# Side-chain changes in a nanobody against a ubiquitin-like domain-containing protein

The target is a ubiquitin-like domain-containing protein, or one domain of it: MTQYRFRLTGVPPDQAIKQIEVDPSQTIAEIKKNVQQEYKLNPVLAIQFIFKGKVLPDDLKFQKVGIHPKKDVITVMATQAGGK

The starting nanobody binder, numbered sequentially rather than by an antibody scheme: QLQLVESGGGLVQAGGSLRLSCTASGSTGAIGWFRQGPGKEREFVAVIDLFFDDTYYVDSVKGRFTISRDNAKNTLYLQMNSLKSEDTAVYYCAAIPEGSGDLLLYWGKGTRVTVSS

Backbone model:
């Protein structure tokens, strides 16, 4: 369990940046559920993780992304599931 | 309610350029572009985070697409250069209203871009 830095897009800095405890053996999909709760996002929102310009796929294990917990920030972008 | 109106889509030859516009009816915390190609899921293209003054692009468009805005007109632009057939999609403007407590992303109706080879 390690804390990683997340940054929610479109909100002021004091609301945007959170350190969230992550089990790196989990998939992106599993971690999104915890991150959504940490930001208290409306449950109808879907979120995407963006890292180094790439949207991280849901079935990817977090540890395979290559994120450094002390150096890197994962961008969180909330979307409505409008097309779905 | 925040409204987003896109324009500028059309038919263009591969290697060509288009500029898309999106006019927002109010202030935004983030605004950007997504696209949905035929038979594909909607994908992120480019976004400006207005609080951190950062821009992000999907890898497939880096160096070819440029996002910019005109604050006086409350308008976002996507300059698309060196277009490829895989850029064919409906392009949607999307934004989070500034000060939104629910962080709902608002969508335009989309503008269609077709890149012929």

All structures and outcomes here are computed predictions that no experiment has verified.

## 1. Serine in place of Asp49

Consider serine in place of the binder's Asp49, which is predicted to worsen binding. Aspartate rests against the target's Thr9, whereas the serine variant cannot be placed on the target with confidence. The shorter, uncharged side chain may support this spot less well. The starting design remains the template, the best design so far and the one that receives the next change.

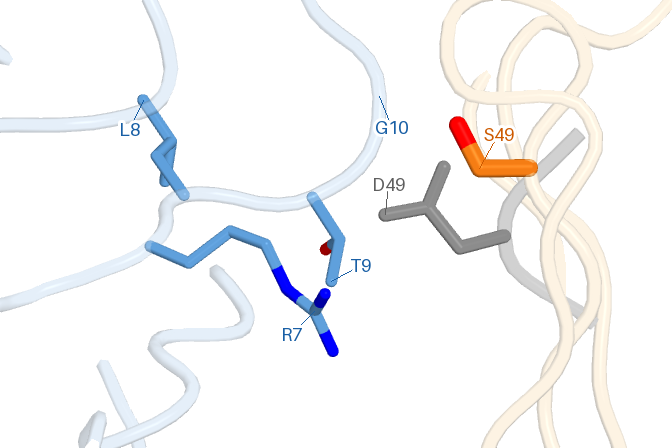
Serine in place of Asp49, with the old side chain gray, the new one orange, and target residues Arg7, Leu8, Thr9 and Gly10 blue. These views use one predicted model apiece and draw its polar contacts as dashes; the description keeps to bonds found in a majority of the models.

## 2. Tyrosine in place of Asp49

Tyrosine in place of Asp49 in the binder weakens modelled binding. Again there is no reliable bound structure to show what becomes of the contact with the target's Thr9. A bulky aromatic ring plausibly fits poorly where a compact carboxylate sits, and the template keeps Asp49.

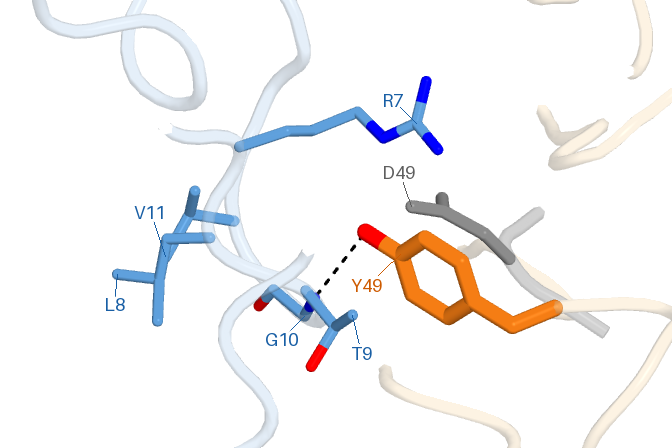
Tyrosine in place of Asp49, with target residues Arg7 through Val11.

## 3. Asparagine in place of Phe51

The variant with asparagine in place of Phe51 shows a predicted loss of affinity. The phenylalanine ring lies across Gly10, Val11 and Pro12 in a target loop, while the asparagine variant's position on the target is uncertain. That stretch has no polar side chains, so it probably favors a broad ring over a small amide. Phe51 stays.

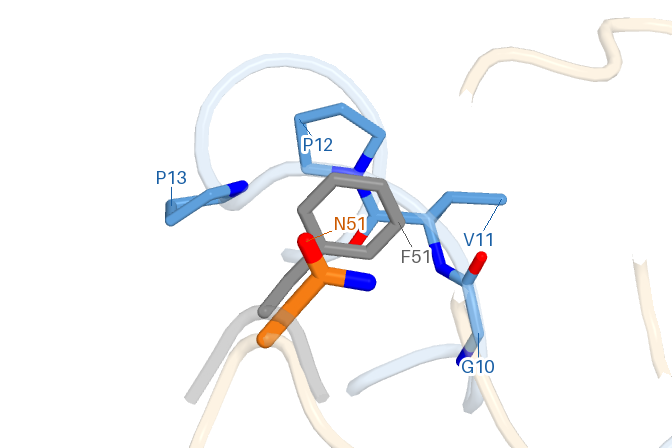
Asparagine in place of Phe51, beside the target's Gly10, Val11, Pro12 and Pro13.

## 4. Phenylalanine in place of Leu105

Consider phenylalanine in place of Leu105, which is expected to improve binding. Leucine sits against Thr79 on a target strand and makes a backbone hydrogen bond to the target's Gln80. Phenylalanine keeps the Thr79 contact, although the hydrogen bond is absent from this model. Its larger, flatter face may cover the threonine better. This variant becomes the template.

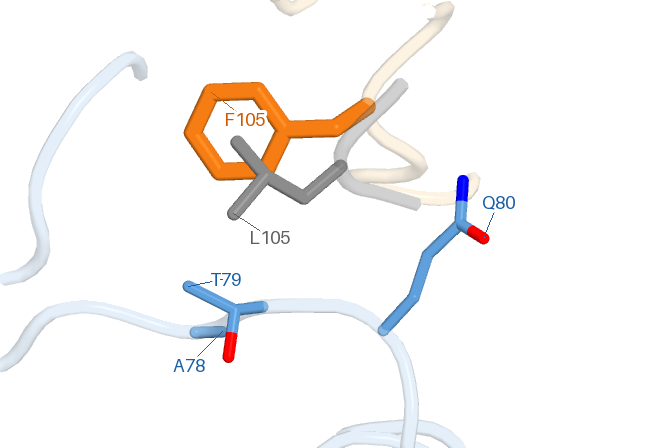
Phenylalanine in place of Leu105, with the target's Ala78, Thr79 and Gln80.

## 5. Leucine in place of Ala30

Leucine in place of Ala30 in the binder strengthens predicted binding. Alanine only grazes the target's Thr9 and Gly10, but leucine settles against Thr9. Threonine carries a methyl group as well as a hydroxyl, so a nonpolar side chain long enough to reach it can plausibly bury useful surface. Leu30 joins Phe105 in the template.

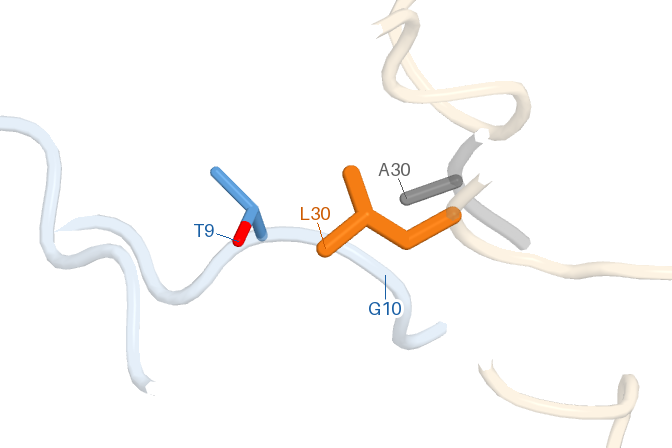
Leucine in place of Ala30, near the target's Thr9 and Gly10.

## 6. Glycine in place of Asp102

With glycine in place of Asp102, computed affinity falls. Aspartate brushes the target's Asn42 and Leu45, and glycine makes no lasting contact. The neighboring binder residues shift too: Leu103 trades the target's Val11 for Leu8, and Leu104 comes away from the target's Leu45. Glycine allows more backbone conformations, so it may loosen the loop that presents these leucines. The change is dropped.

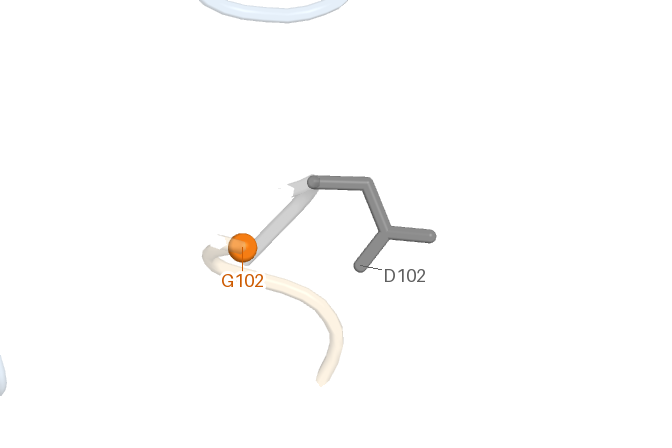
Glycine in place of Asp102, with no target residue close enough to be drawn.

## 7. Serine in place of Leu30

Consider serine in place of Leu30, which is predicted to worsen binding greatly. The contact with the target's Thr9 gives way to a glancing touch on Gly10. The binder's Leu103 picks up the target's Leu8, evidently without making up the difference. Short, polar serine seems unable to cover Thr9 as leucine does, and Leu30 remains.

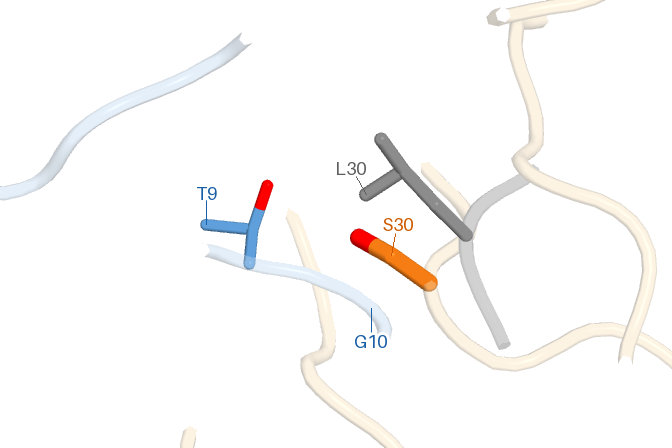
Serine in place of Leu30, with the target's Thr9 and Gly10.

## 8. Glycine in place of Leu50

Glycine in place of Leu50 in the binder weakens computed binding. Neither residue has a consistent partner on the target, so the contacts do not explain the result. One possibility is that leucine steadies the binder loop carrying Asp49, Phe51 and Phe52. The template is unchanged.

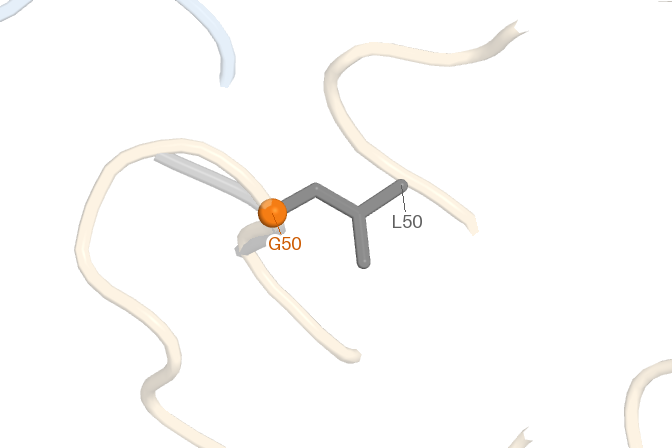
Glycine in place of Leu50, with no target residue near enough to appear.

## 9. Asparagine in place of Gly29

The variant with asparagine in place of Gly29 loses predicted affinity. Glycine scarcely reaches the target's Gly10, whereas asparagine lies against it, as the binder's Leu30 now does too. These added contacts do not account for the loss. The amide may shed water without finding a hydrogen-bond partner, or the backbone may prefer glycine. Gly29 is kept.

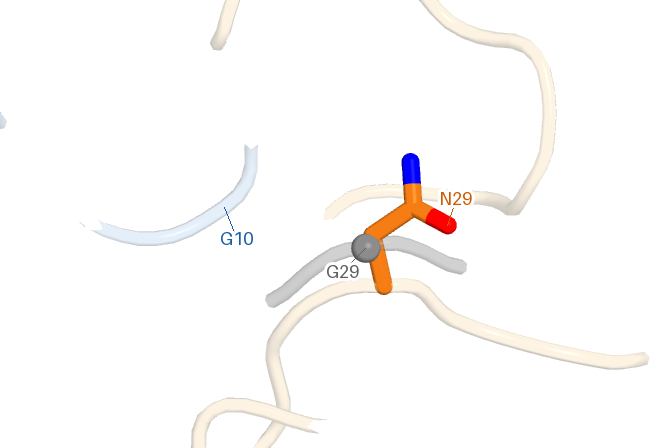
Asparagine in place of Gly29, next to the target's Gly10.

## 10. Tyrosine in place of Val47

Consider tyrosine in place of Val47, which is expected to make binding much worse. Valine meets Met77 on a target strand. Tyrosine keeps that contact and reaches the target's Thr9, while the binder's Asp49 gains a salt bridge to the target's Arg7.

Taken alone, these contacts would suggest an improvement. The large ring may instead crowd a space suited to valine and push its neighbors into less favorable positions. Val47 stays in the template.

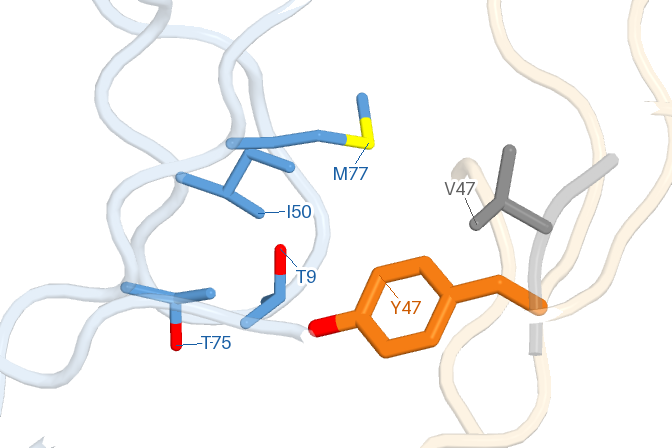
Tyrosine in place of Val47, among the target's Thr9, Ile50, Thr75 and Met77.

## 11. Valine in place of Leu30

Valine in place of Leu30 in the binder sharply weakens modelled binding. Valine contacts the target's Gly10 instead of Thr9. Both side chains are nonpolar, but valine is shorter and branches closer to the backbone. Together with alanine and serine, it suggests that reaching Thr9 is what matters here. The template retains leucine.

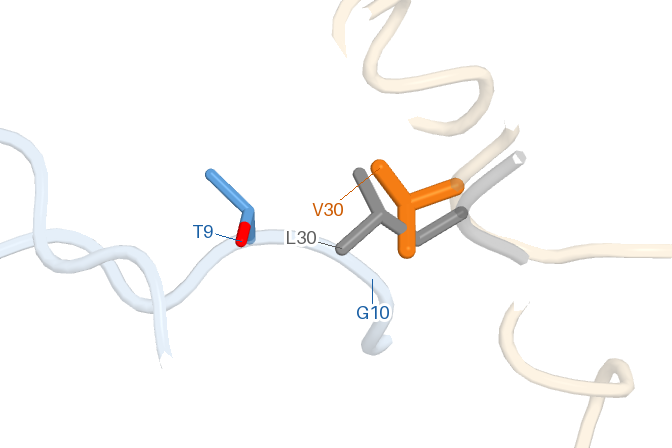
Valine in place of Leu30, beside the target's Thr9 and Gly10.

## 12. Aspartate in place of Phe52

Aspartate in place of Phe52 brings a large predicted loss of affinity. The ring nestles among the target's Arg7, Pro13, Ala16 and Ile17, and without it the model finds no convincing bound arrangement. Although Arg7 offers a positive charge, the patch is otherwise nonpolar, and burying a carboxylate there is probably costly. Phe52 is retained.

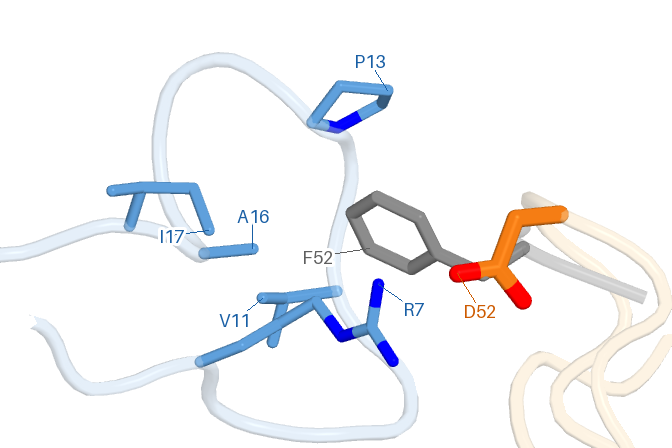
Aspartate in place of Phe52, with the target's Arg7, Val11, Pro13, Ala16 and Ile17.

## 13. Tyrosine in place of Phe51

Consider tyrosine in place of Phe51, which leaves predicted binding about the same. Both rings cover the target's Gly10, Val11 and Pro12. Compared with the asparagine variant, this suggests that the aromatic face does the work, while an added hydroxyl is tolerated without clear benefit. The template keeps phenylalanine.

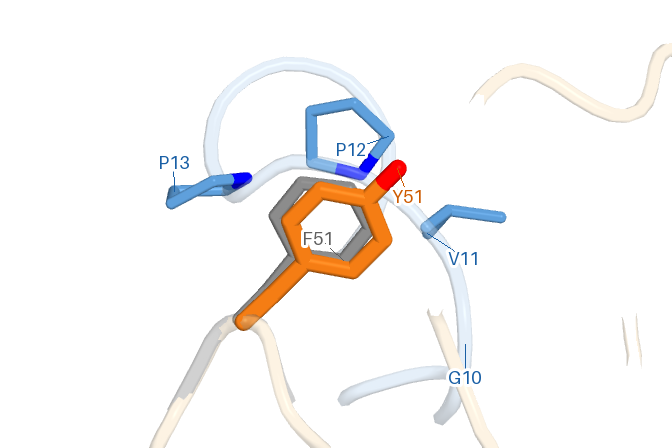
Tyrosine in place of Phe51, with target residues Gly10 through Pro13.

## 14. Glutamate in place of Leu104

Glutamate in place of Leu104 in the binder is predicted to weaken binding. Leucine leans on the target's Leu45 and Gln80, while glutamate only skims Gln80. The binder's Leu103 gains a contact with the target's Leu8, but the lost nonpolar pairing with Leu45 likely matters more. The change is not carried forward.

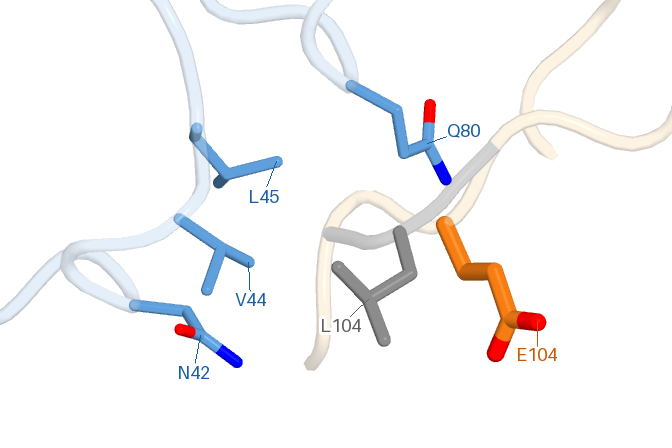
Glutamate in place of Leu104, near the target's Asn42, Val44, Leu45 and Gln80.

## 15. Leucine in place of Ile96

The variant with leucine in place of Ile96 gains predicted affinity. Isoleucine has no stable contact with the target, whereas leucine fits against its Gly10. The two residues are isomers, so moving the branch point outward probably lets the same atoms meet the target loop. The gain comes even though the binder's Leu103 loses the target's Val11. The template now carries Leu30, Leu96 and Phe105.

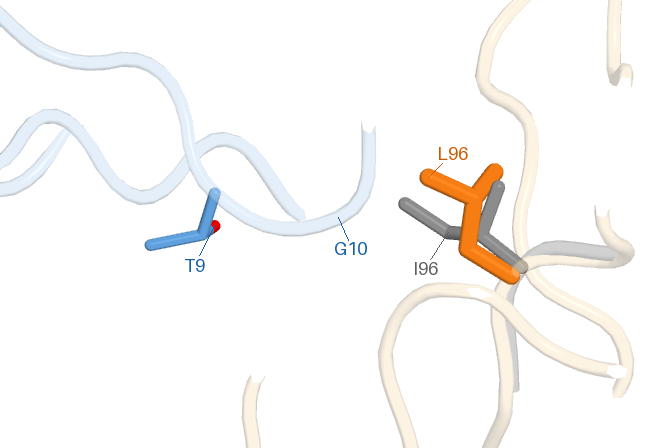
Leucine in place of Ile96, with the target's Thr9 and Gly10.

## 16. Tyrosine in place of Phe51, alongside Leu96

Consider tyrosine in place of Phe51 on the new template, which again leaves computed binding essentially as it is. Either ring lies over the target's Gly10, Val11 and Pro12. The binder's Leu96 also meets Gly10, but apparently creates no new role for the hydroxyl. Phe51 stays.

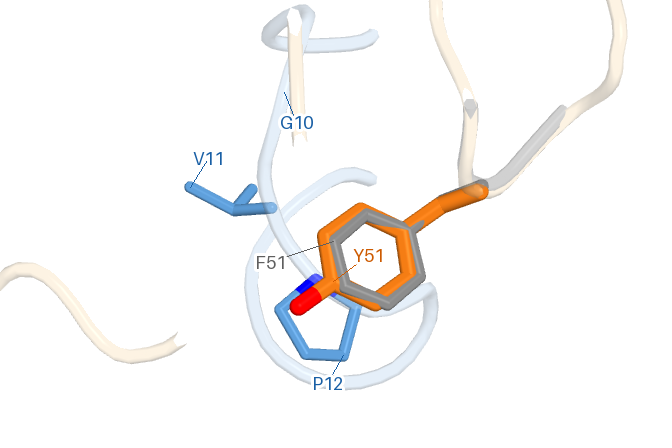
Tyrosine in place of Phe51, beside the target's Gly10, Val11 and Pro12.

## 17. Glycine in place of Asp49

Glycine in place of Asp49 in the binder greatly weakens predicted binding. In this template, aspartate touches the target's Thr9 and hydrogen-bonds to the backbone of Gly10. The glycine variant yields no trustworthy complex, but it has no side chain to make either interaction. Since serine and tyrosine also fare worse than aspartate, both size and hydrogen bonding probably count here. Asp49 is kept.

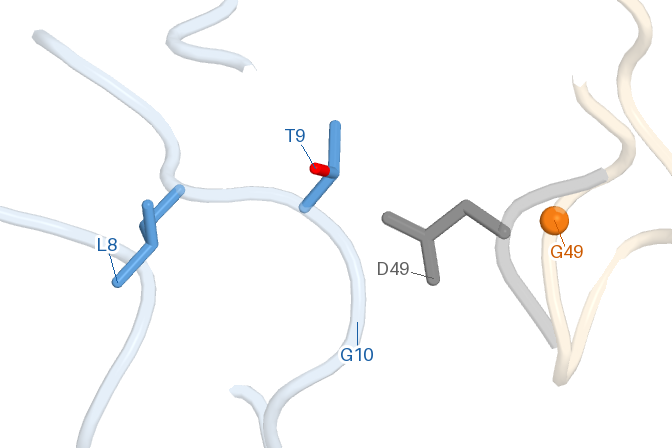
Glycine in place of Asp49, laid onto the earlier design's pose, with the target's Leu8, Thr9 and Gly10.

## What the target wants from a binder

The best design overall has leucine in place of Ala30, leucine in place of Ile96 and phenylalanine in place of Leu105. It is predicted to bind far better than the start, and its interface is modelled with moderate confidence.

Its sequence is: QLQLVESGGGLVQAGGSLRLSCTASGSTGLIGWFRQGPGKEREFVAVIDLFFDDTYYVDSVKGRFTISRDNAKNTLYLQMNSLKSEDTAVYYCAALPEGSGDLLFYWGKGTRVTVSS

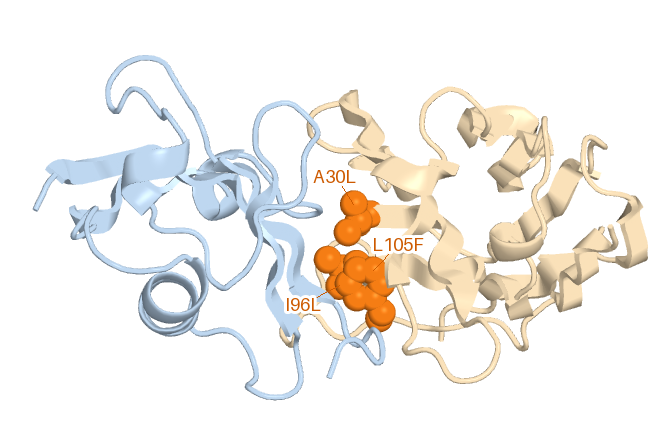
The whole final complex, with the target pale blue, the binder pale orange and the side chains that differ from the start as orange spheres.

The predictions favor close, mostly nonpolar coverage of the target loop from Thr9 to Pro12. On the binder, that means leucine at 30 to reach Thr9, leucine at 96 against Gly10, and phenylalanine or tyrosine at 51. Aspartate at 49 supplies a hydrogen bond to the loop's backbone, and phenylalanine at 52 covers the adjoining target patch around Pro13, Ala16 and Ile17.

Elsewhere, they favor compact valine at binder position 47 against the target's Met77, leucine at 104 against its Leu45, and phenylalanine at 105 against its Thr79. The binder's Phe34, Phe44 and Tyr56 also lie on the target's strands, and its Asp54 forms a salt bridge with the target's Arg7, though no variant tests these positions.

The predictions disfavor shorter side chains at binder position 30, a bulky ring at 47 or 49, and small polar or charged replacements at the nonpolar contacts. They also disfavor glycine at 49, 50 or 102, while preferring it to asparagine at 29. Added contacts appear to help only when the side chain's shape and chemistry suit the site.